# Designing a minibinder for Trafficking protein particle complex subunit 2-like protein

The target is Trafficking protein particle complex subunit 2-like protein from Rhabditomorpha.

Target sequence: MLGVVGFFIYAKENSRLFDSVNPRYAQQLLEIEMFTFCSLDIVDEKSTKASEMFLGQLYNDQKWRSFGYITNTGVRMILVLDATSAASLKDQEIRLIFKRFHGHYCNTISNPFYEIGTPMQSKWLDEGINDLYSISE

Starting binder sequence: MSSREERRERERRRIRLEVAEQLLVIGRQLLREAREAGLSEEELRALERAYIERAHRVLQRVRRALRQ

Structure prediction before any mutation:
């Protein structure tokens, strides 16, 4: 029902920290990854004027729309939805998704063995994204 | 920001989008050829992930080069 395509986390310098694409869309992985990188360009543009962490919609094409979120330490998060689902969701619902994943991110970096700036291996992120993909079924 | 500077930034973004499109085209061709050569699905997924990682790095280098 809800078309969640993927969720991505990038460091301030745009290195990839977390990268999840819903298995339902795996055959379009390369296309989704390039769309997400185009979305990442818009984060810089919007973040210079932003008064809150939620940036709203970043980028869109015929298939997908992306939404952005930036933490006070410069970590970038991108949610990609199919265009139909993006049109039906309210900003509040998208904000709740980002709030949940921001919490999972914080739990992940609180582990003293985690090396900041490296790819994340996190049970909280994995479970959170799997729950989100289950809703899309 | 001046309108000239806004025009330059729009042009830089257009260039980055064009590079991303070309990387998508090249990647699709690469994966098609690898499948035709008989790589397993597991090998194709590994190749795809490696290509995506390289493409991301290329795009970051292009972004830095355009900002000088």

All structures and binding changes here come from a computational model assessing predicted interfaces, not from measurements.

## Contacts with target D41 and L29

Step 1. Binder R16, on helix 1, forms a salt bridge with target D41, while binder E48, on helix 2, rests against target L29. What follows from changing R to N at position 16 and E to W at position 48?

Result: The pair is predicted to strongly destabilize the complex. No reliable binding pose emerges, and neither change can be blamed alone. The starting sequence remains the working design.

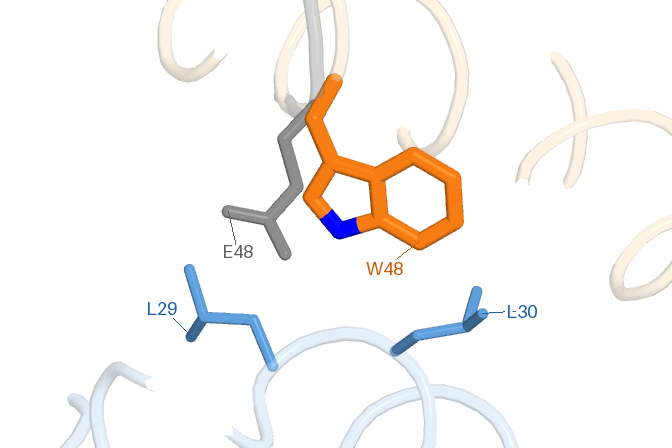
E to W at position 48 near target L29 and L30, with the old side chain gray, the new one orange and target residues blue. Each close-up shows one of several predicted models, with close polar atoms joined by dashes; only those that persist from model to model count as bonds in the text.

Step 2. What if the only change is E to Y at position 48, the residue touching target L29?

Result: Strong destabilization is again predicted, with no dependable pose. A bulky ring may fit poorly here, and E48 stays.

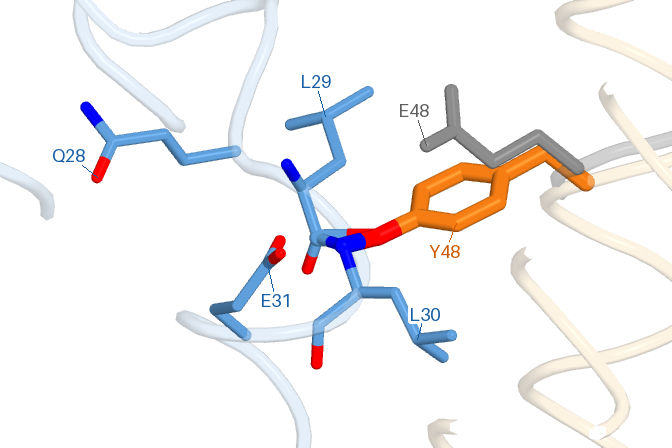
E to Y at position 48, with target Q28, L29, L30 and E31.

Step 3. What does R to I at position 16 do, removing the charge that pairs with target D41?

Result: It is predicted to stabilize the complex, and I16 joins the working design. Isoleucine still touches target D41, which now pairs with binder R13. Binder L17 gains target Y59, while binder L24 loses target M34. With a neighbor supplying the charge, a compact hydrophobic residue may suit position 16 better.

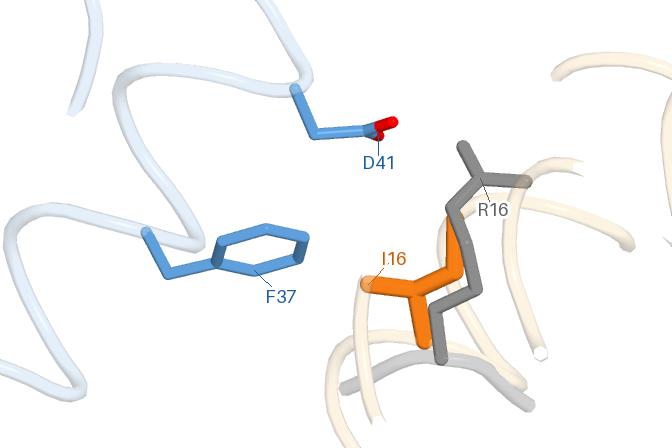
R to I at position 16, with target F37 and D41.

Step 4. Binder I16 touches target D41, and binder I26 has no steady target partner. How do I to R at position 16 and I to E at position 26 fare together?

Result: They are predicted to greatly destabilize the complex and are dropped. Binder R16 takes back the bridge to target D41 from binder R13. Undoing step 3 probably explains some of the loss, but the glutamate's share is unknown.

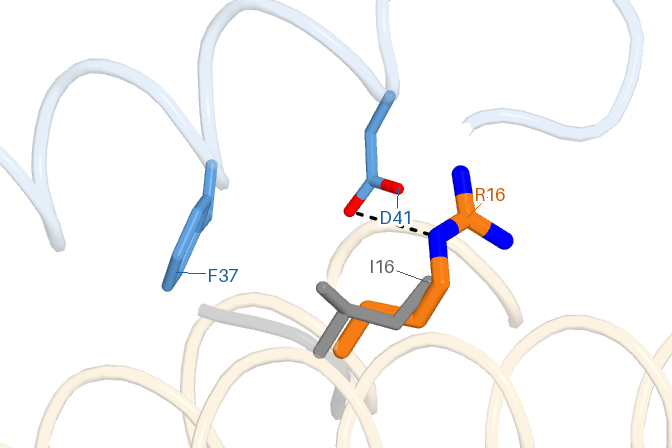
I to R at position 16, with target F37 and D41.

Step 5. E to D at position 48 shortens the side chain lying against target L29 while keeping its charge. What happens?

Result: The model predicts strong destabilization, so E48 remains. Aspartate only grazes target L29 and L30, suggesting that charge alone is insufficient and glutamate's reach matters.

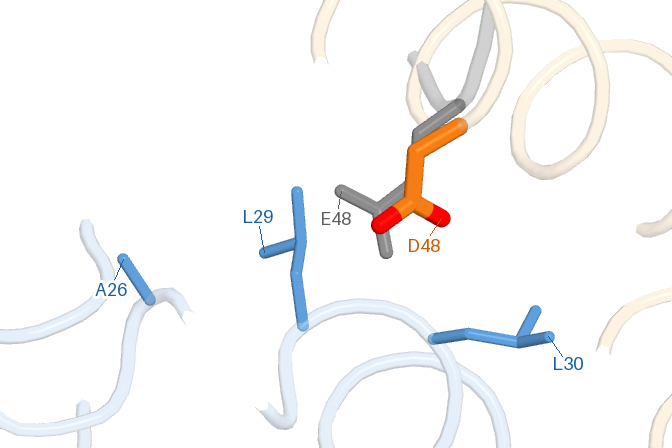
E to D at position 48, with target A26, L29 and L30.

## The rim and the target helix from L30 to E45

Step 6. Binder R64 makes no lasting target contact. What is the effect of R to Y at position 64?

Result: Predicted stability is essentially unchanged, and R64 stays. Tyrosine finds no steady partner either, which probably explains the indifference.

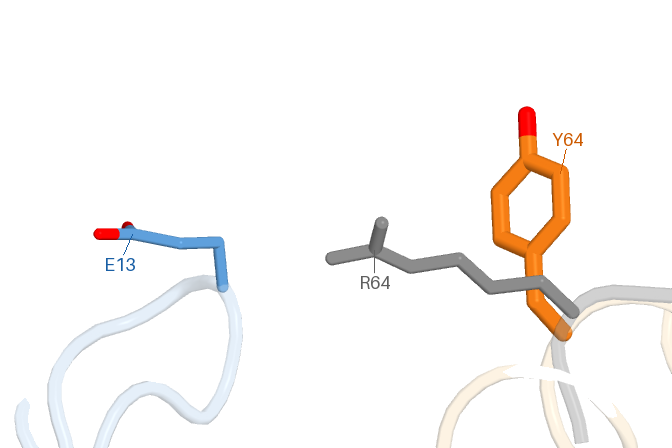
R to Y at position 64, with target E13.

Step 7. Binder L24 lies against target L30 and E31, and binder E48 against target L29. What about L to Y at position 24 with E to R at position 48?

Result: This pair is predicted to severely destabilize the complex and is discarded. The binder cannot be placed reliably. The larger ring, the reversed charge or both could be responsible.

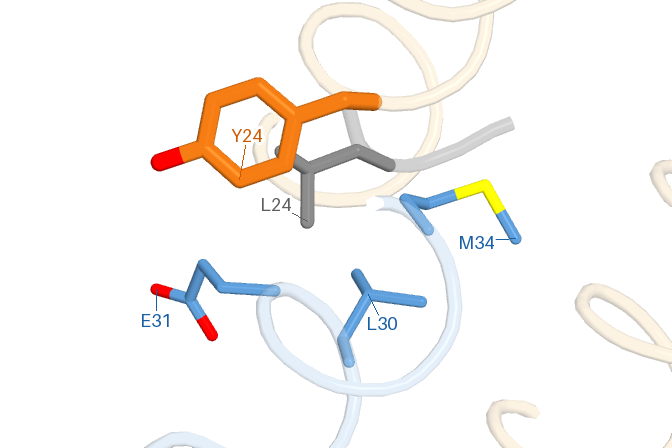
L to Y at position 24, with target L30, E31 and M34.

Step 8. Binder I16 sits against the acidic target D41. How does I to K at position 16 compare?

Result: Lysine is predicted to destabilize the complex, so I16 stays. It bridges to target D41 and touches target F37, but binder A55 loses target M34 and binder Q60 loses target F37. As with arginine, a salt bridge here seems not to repay the shifts elsewhere.

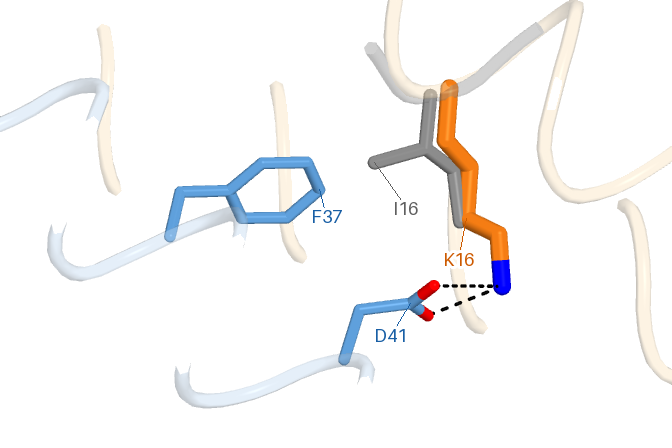
I to K at position 16, with target F37 and D41.

Step 9. Binder R28 lies along target E31 and forms a salt bridge with it. What comes of R to F at position 28?

Result: A large destabilization is predicted, and R28 is retained. No trustworthy pose is found, plausibly because a nonpolar ring cannot replace the charge pairing.

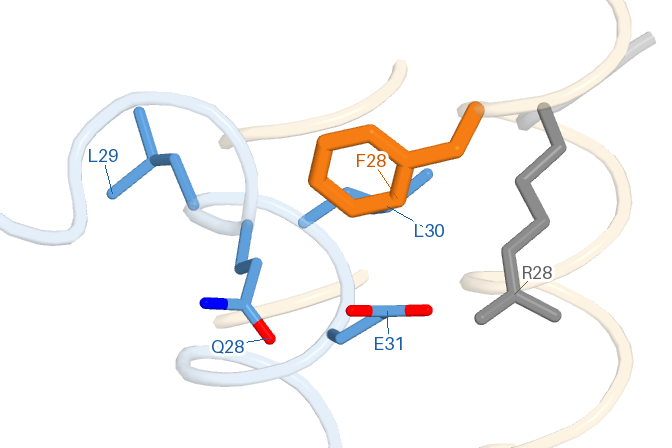
R to F at position 28, laid onto the earlier design's pose, with target Q28, L29, L30 and E31.

Step 10. L to I at position 24 moves a branch closer to the backbone in the residue touching target L30 and E31. Does that matter?

Result: The change is predicted to stabilize the complex and is carried forward. Isoleucine contacts target E31 and M34, binder R28 shifts its packing from target E31 to L30, and binder I16 leaves target D41. The new shape probably fits this largely hydrophobic patch better.

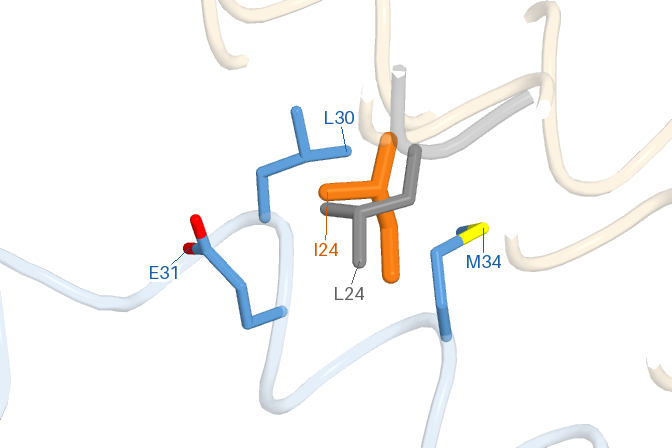
L to I at position 24, with target L30, E31 and M34.

Step 11. Binder E9 sits near another negative charge, target E45. What does E to Q at position 9 do?

Result: The complex is predicted to be about as stable as before, so E9 stays. Glutamine rests on target E45 without the repulsion, while binder R13 loses target I42. These effects may cancel, or both may be minor.

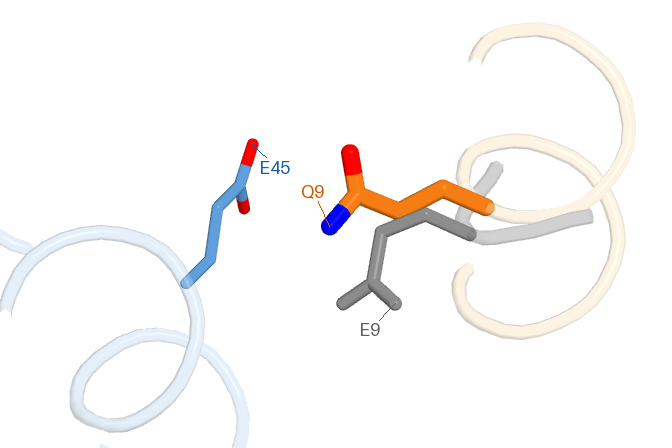
E to Q at position 9, with target E45.

## Around target L30 and M34

Step 12. Binder L23 leans on target M34. How does L to Q at position 23 fare?

Result: It is predicted to sharply destabilize the complex and is not kept. Glutamine hardly reaches the methionine, so lost hydrophobic contact is a likely cause.

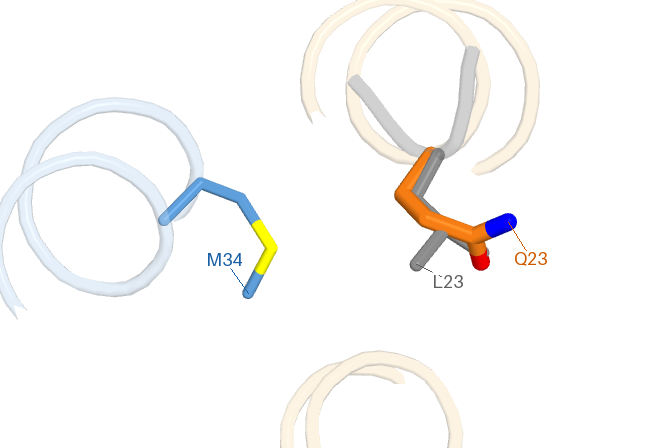
L to Q at position 23, with target M34.

Step 13. Binder G27 only brushes target L30. What happens with G to L at position 27?

Result: The prediction is strong destabilization, with no reliable pose. Glycine, which stays, may leave room that target L30 needs.

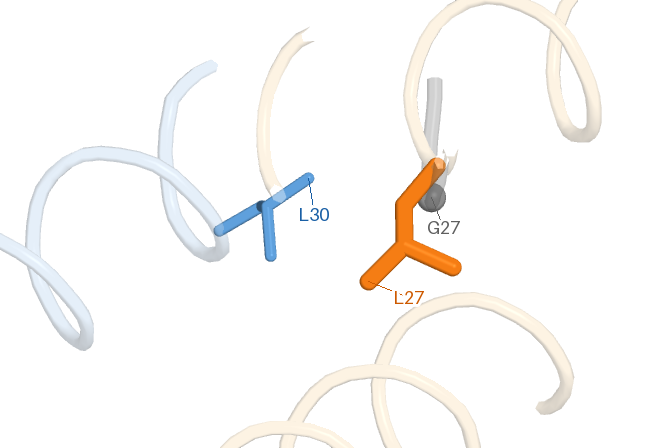
G to L at position 27, with target L30.

Step 14. Binder I24 contacts target E31 and M34, and binder R67 pairs with target D41. What follows from I to L at position 24 with R to N at position 67?

Result: Together they are predicted to strongly destabilize the complex, and neither is kept. Leucine touches target L30, E31 and M34, while asparagine has no steady partner. Reversing step 10 and losing the salt bridge may both contribute.

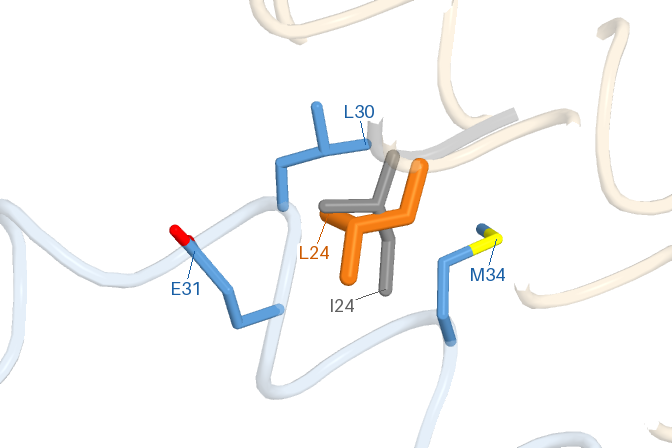
I to L at position 24, with target L30, E31 and M34.

## Target F37 and its surroundings

Step 15. Binder L23 touches target M34, and binder R63 bridges to target D41 and D44. What if L to Q at position 23 accompanies R to Y at position 63?

Result: Predicted stability holds about level, and the working design is unchanged. Tyrosine lies against target F37 and hydrogen-bonds to target D44, which also pairs with binder R67. Glutamine now maintains contact with target M34. Comparison with step 12 suggests that tyrosine offsets the glutamine's cost, though its effect alone is untested.

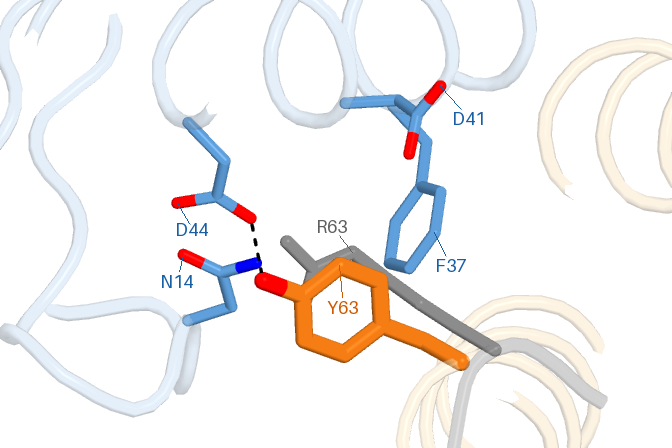
R to Y at position 63, with target N14, F37, D41 and D44.

Step 16. Binder E53 pairs with target R16, and binder L59 touches target M34 and F37. What is the effect of E to D at position 53 with L to V at position 59?

Result: The pair is predicted to stabilize the complex, and both enter the working design. Aspartate keeps the salt bridge, and valine keeps only target F37. Binder Q60 gains a hydrogen bond to target N14 and binder I24 reaches target L30, though binder R63 loses its bridge to target D44. Shorter side chains may let helix 2 settle better, but the credit cannot be divided.

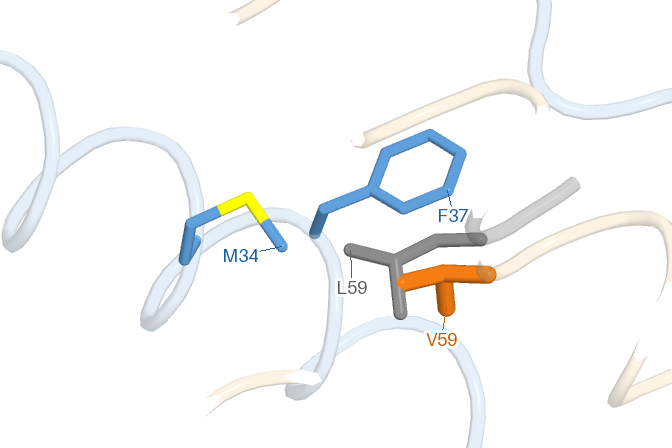
L to V at position 59, with target M34 and F37.

Step 17. Binder R13 touches target I42 and pairs with target E45, while binder E48 meets target L29. What about R to G at position 13 with E to A at position 48?

Result: Severe destabilization is predicted, no dependable pose appears, and both changes are dropped. Each removes a contacting side chain, and glycine may also weaken helix 1.

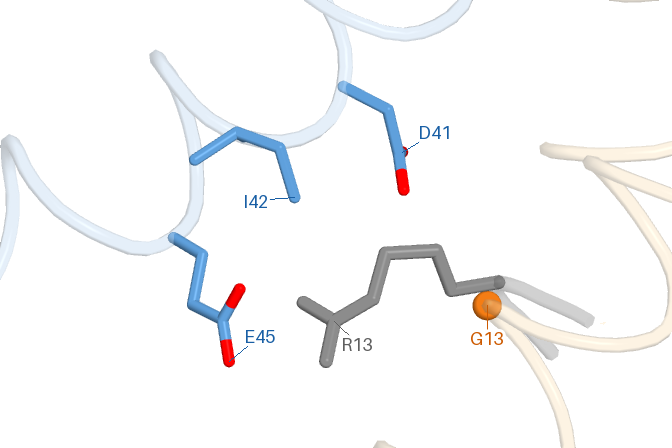
R to G at position 13, with target D41, I42 and E45.

Step 18. Binder A20 makes light contact with target M34 and C38. What does A to K at position 20 do?

Result: Lysine is predicted to greatly destabilize the complex, so A20 stays. The binder has no reliable placement, perhaps because a long, charged side chain cannot fit this nonpolar spot.

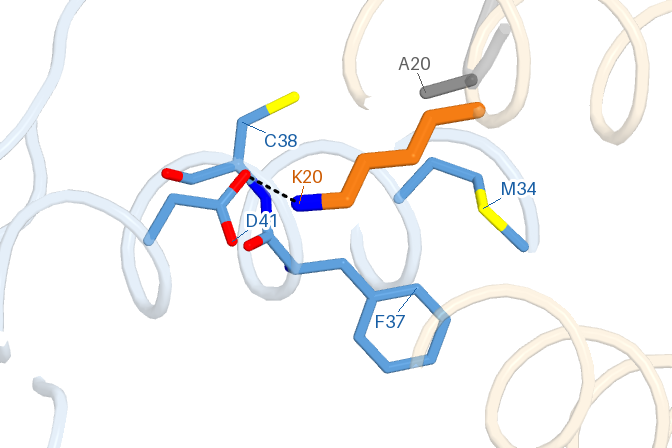
A to K at position 20, with target M34, F37, C38 and D41.

Step 19. Binder H56 hydrogen-bonds to the backbone of target E33 and lies against target E33 and F37. How does H to D at position 56 fare?

Result: It is predicted to strongly destabilize the complex, and H56 remains. Aspartate still touches target F37 and gains a salt bridge to target R16, but loses target E33. The histidine's hydrogen bond and packing appear to be worth more than the new charge pair.

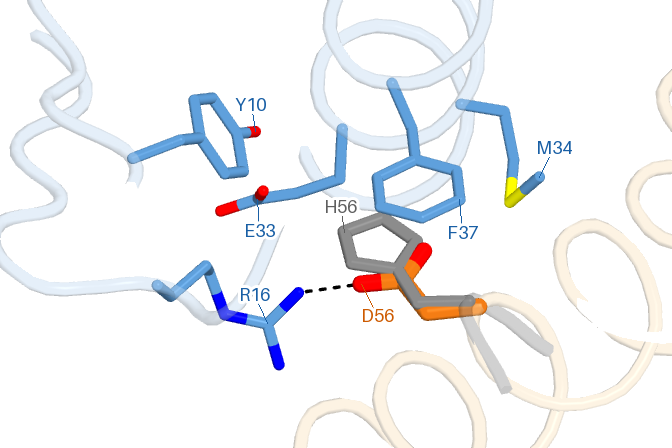
H to D at position 56, with target Y10, R16, E33, M34 and F37.

## The whole interface

The best design is the one from step 16, carrying R to I at position 16, L to I at position 24, E to D at position 53 and L to V at position 59. Together these are predicted to greatly stabilize the complex relative to the start, with a confidently modelled interface.

Final binder sequence: MSSREERRERERRRIILEVAEQLIVIGRQLLREAREAGLSEEELRALERAYIDRAHRVVQRVRRALRQ

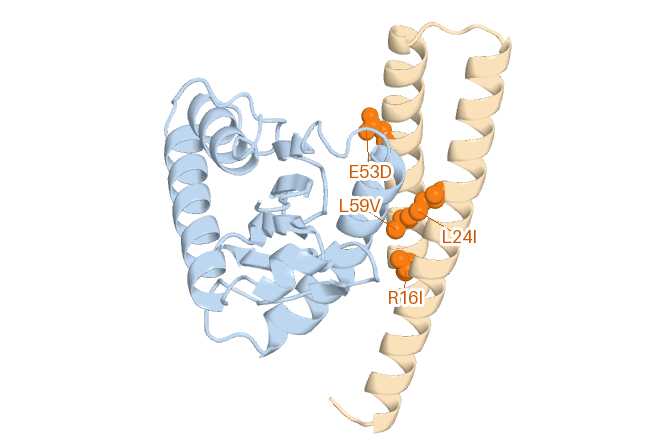
The final complex, with the target pale blue, the binder pale orange and side chains that differ from the start as orange spheres.

The predictions favor a closely fitted hydrophobic center. Binder L23, I24, Y51, I52 and A55 cover the patch around target L30 and M34, binder V59 meets target F37, and binder L17 meets target C38 and Y59. Isoleucine is preferred over leucine at position 24, and over arginine or lysine at position 16, although it ends with no steady target contact there.

Around that center, the favored design pairs binder R13 with target E45, binder R28 with target E31, binder D53 with target R16 and binder R63 with target D41. It also keeps glutamate at position 48 against target L29, and hydrogen bonds from binder H56 and Q60.

The predictions argue against large residues at positions 20 and 27, aromatic rings at 28 and 48, a shorter side chain at 48, and glutamine alone at 23. They also discourage trading a good fit for an extra salt bridge at position 16 or 56.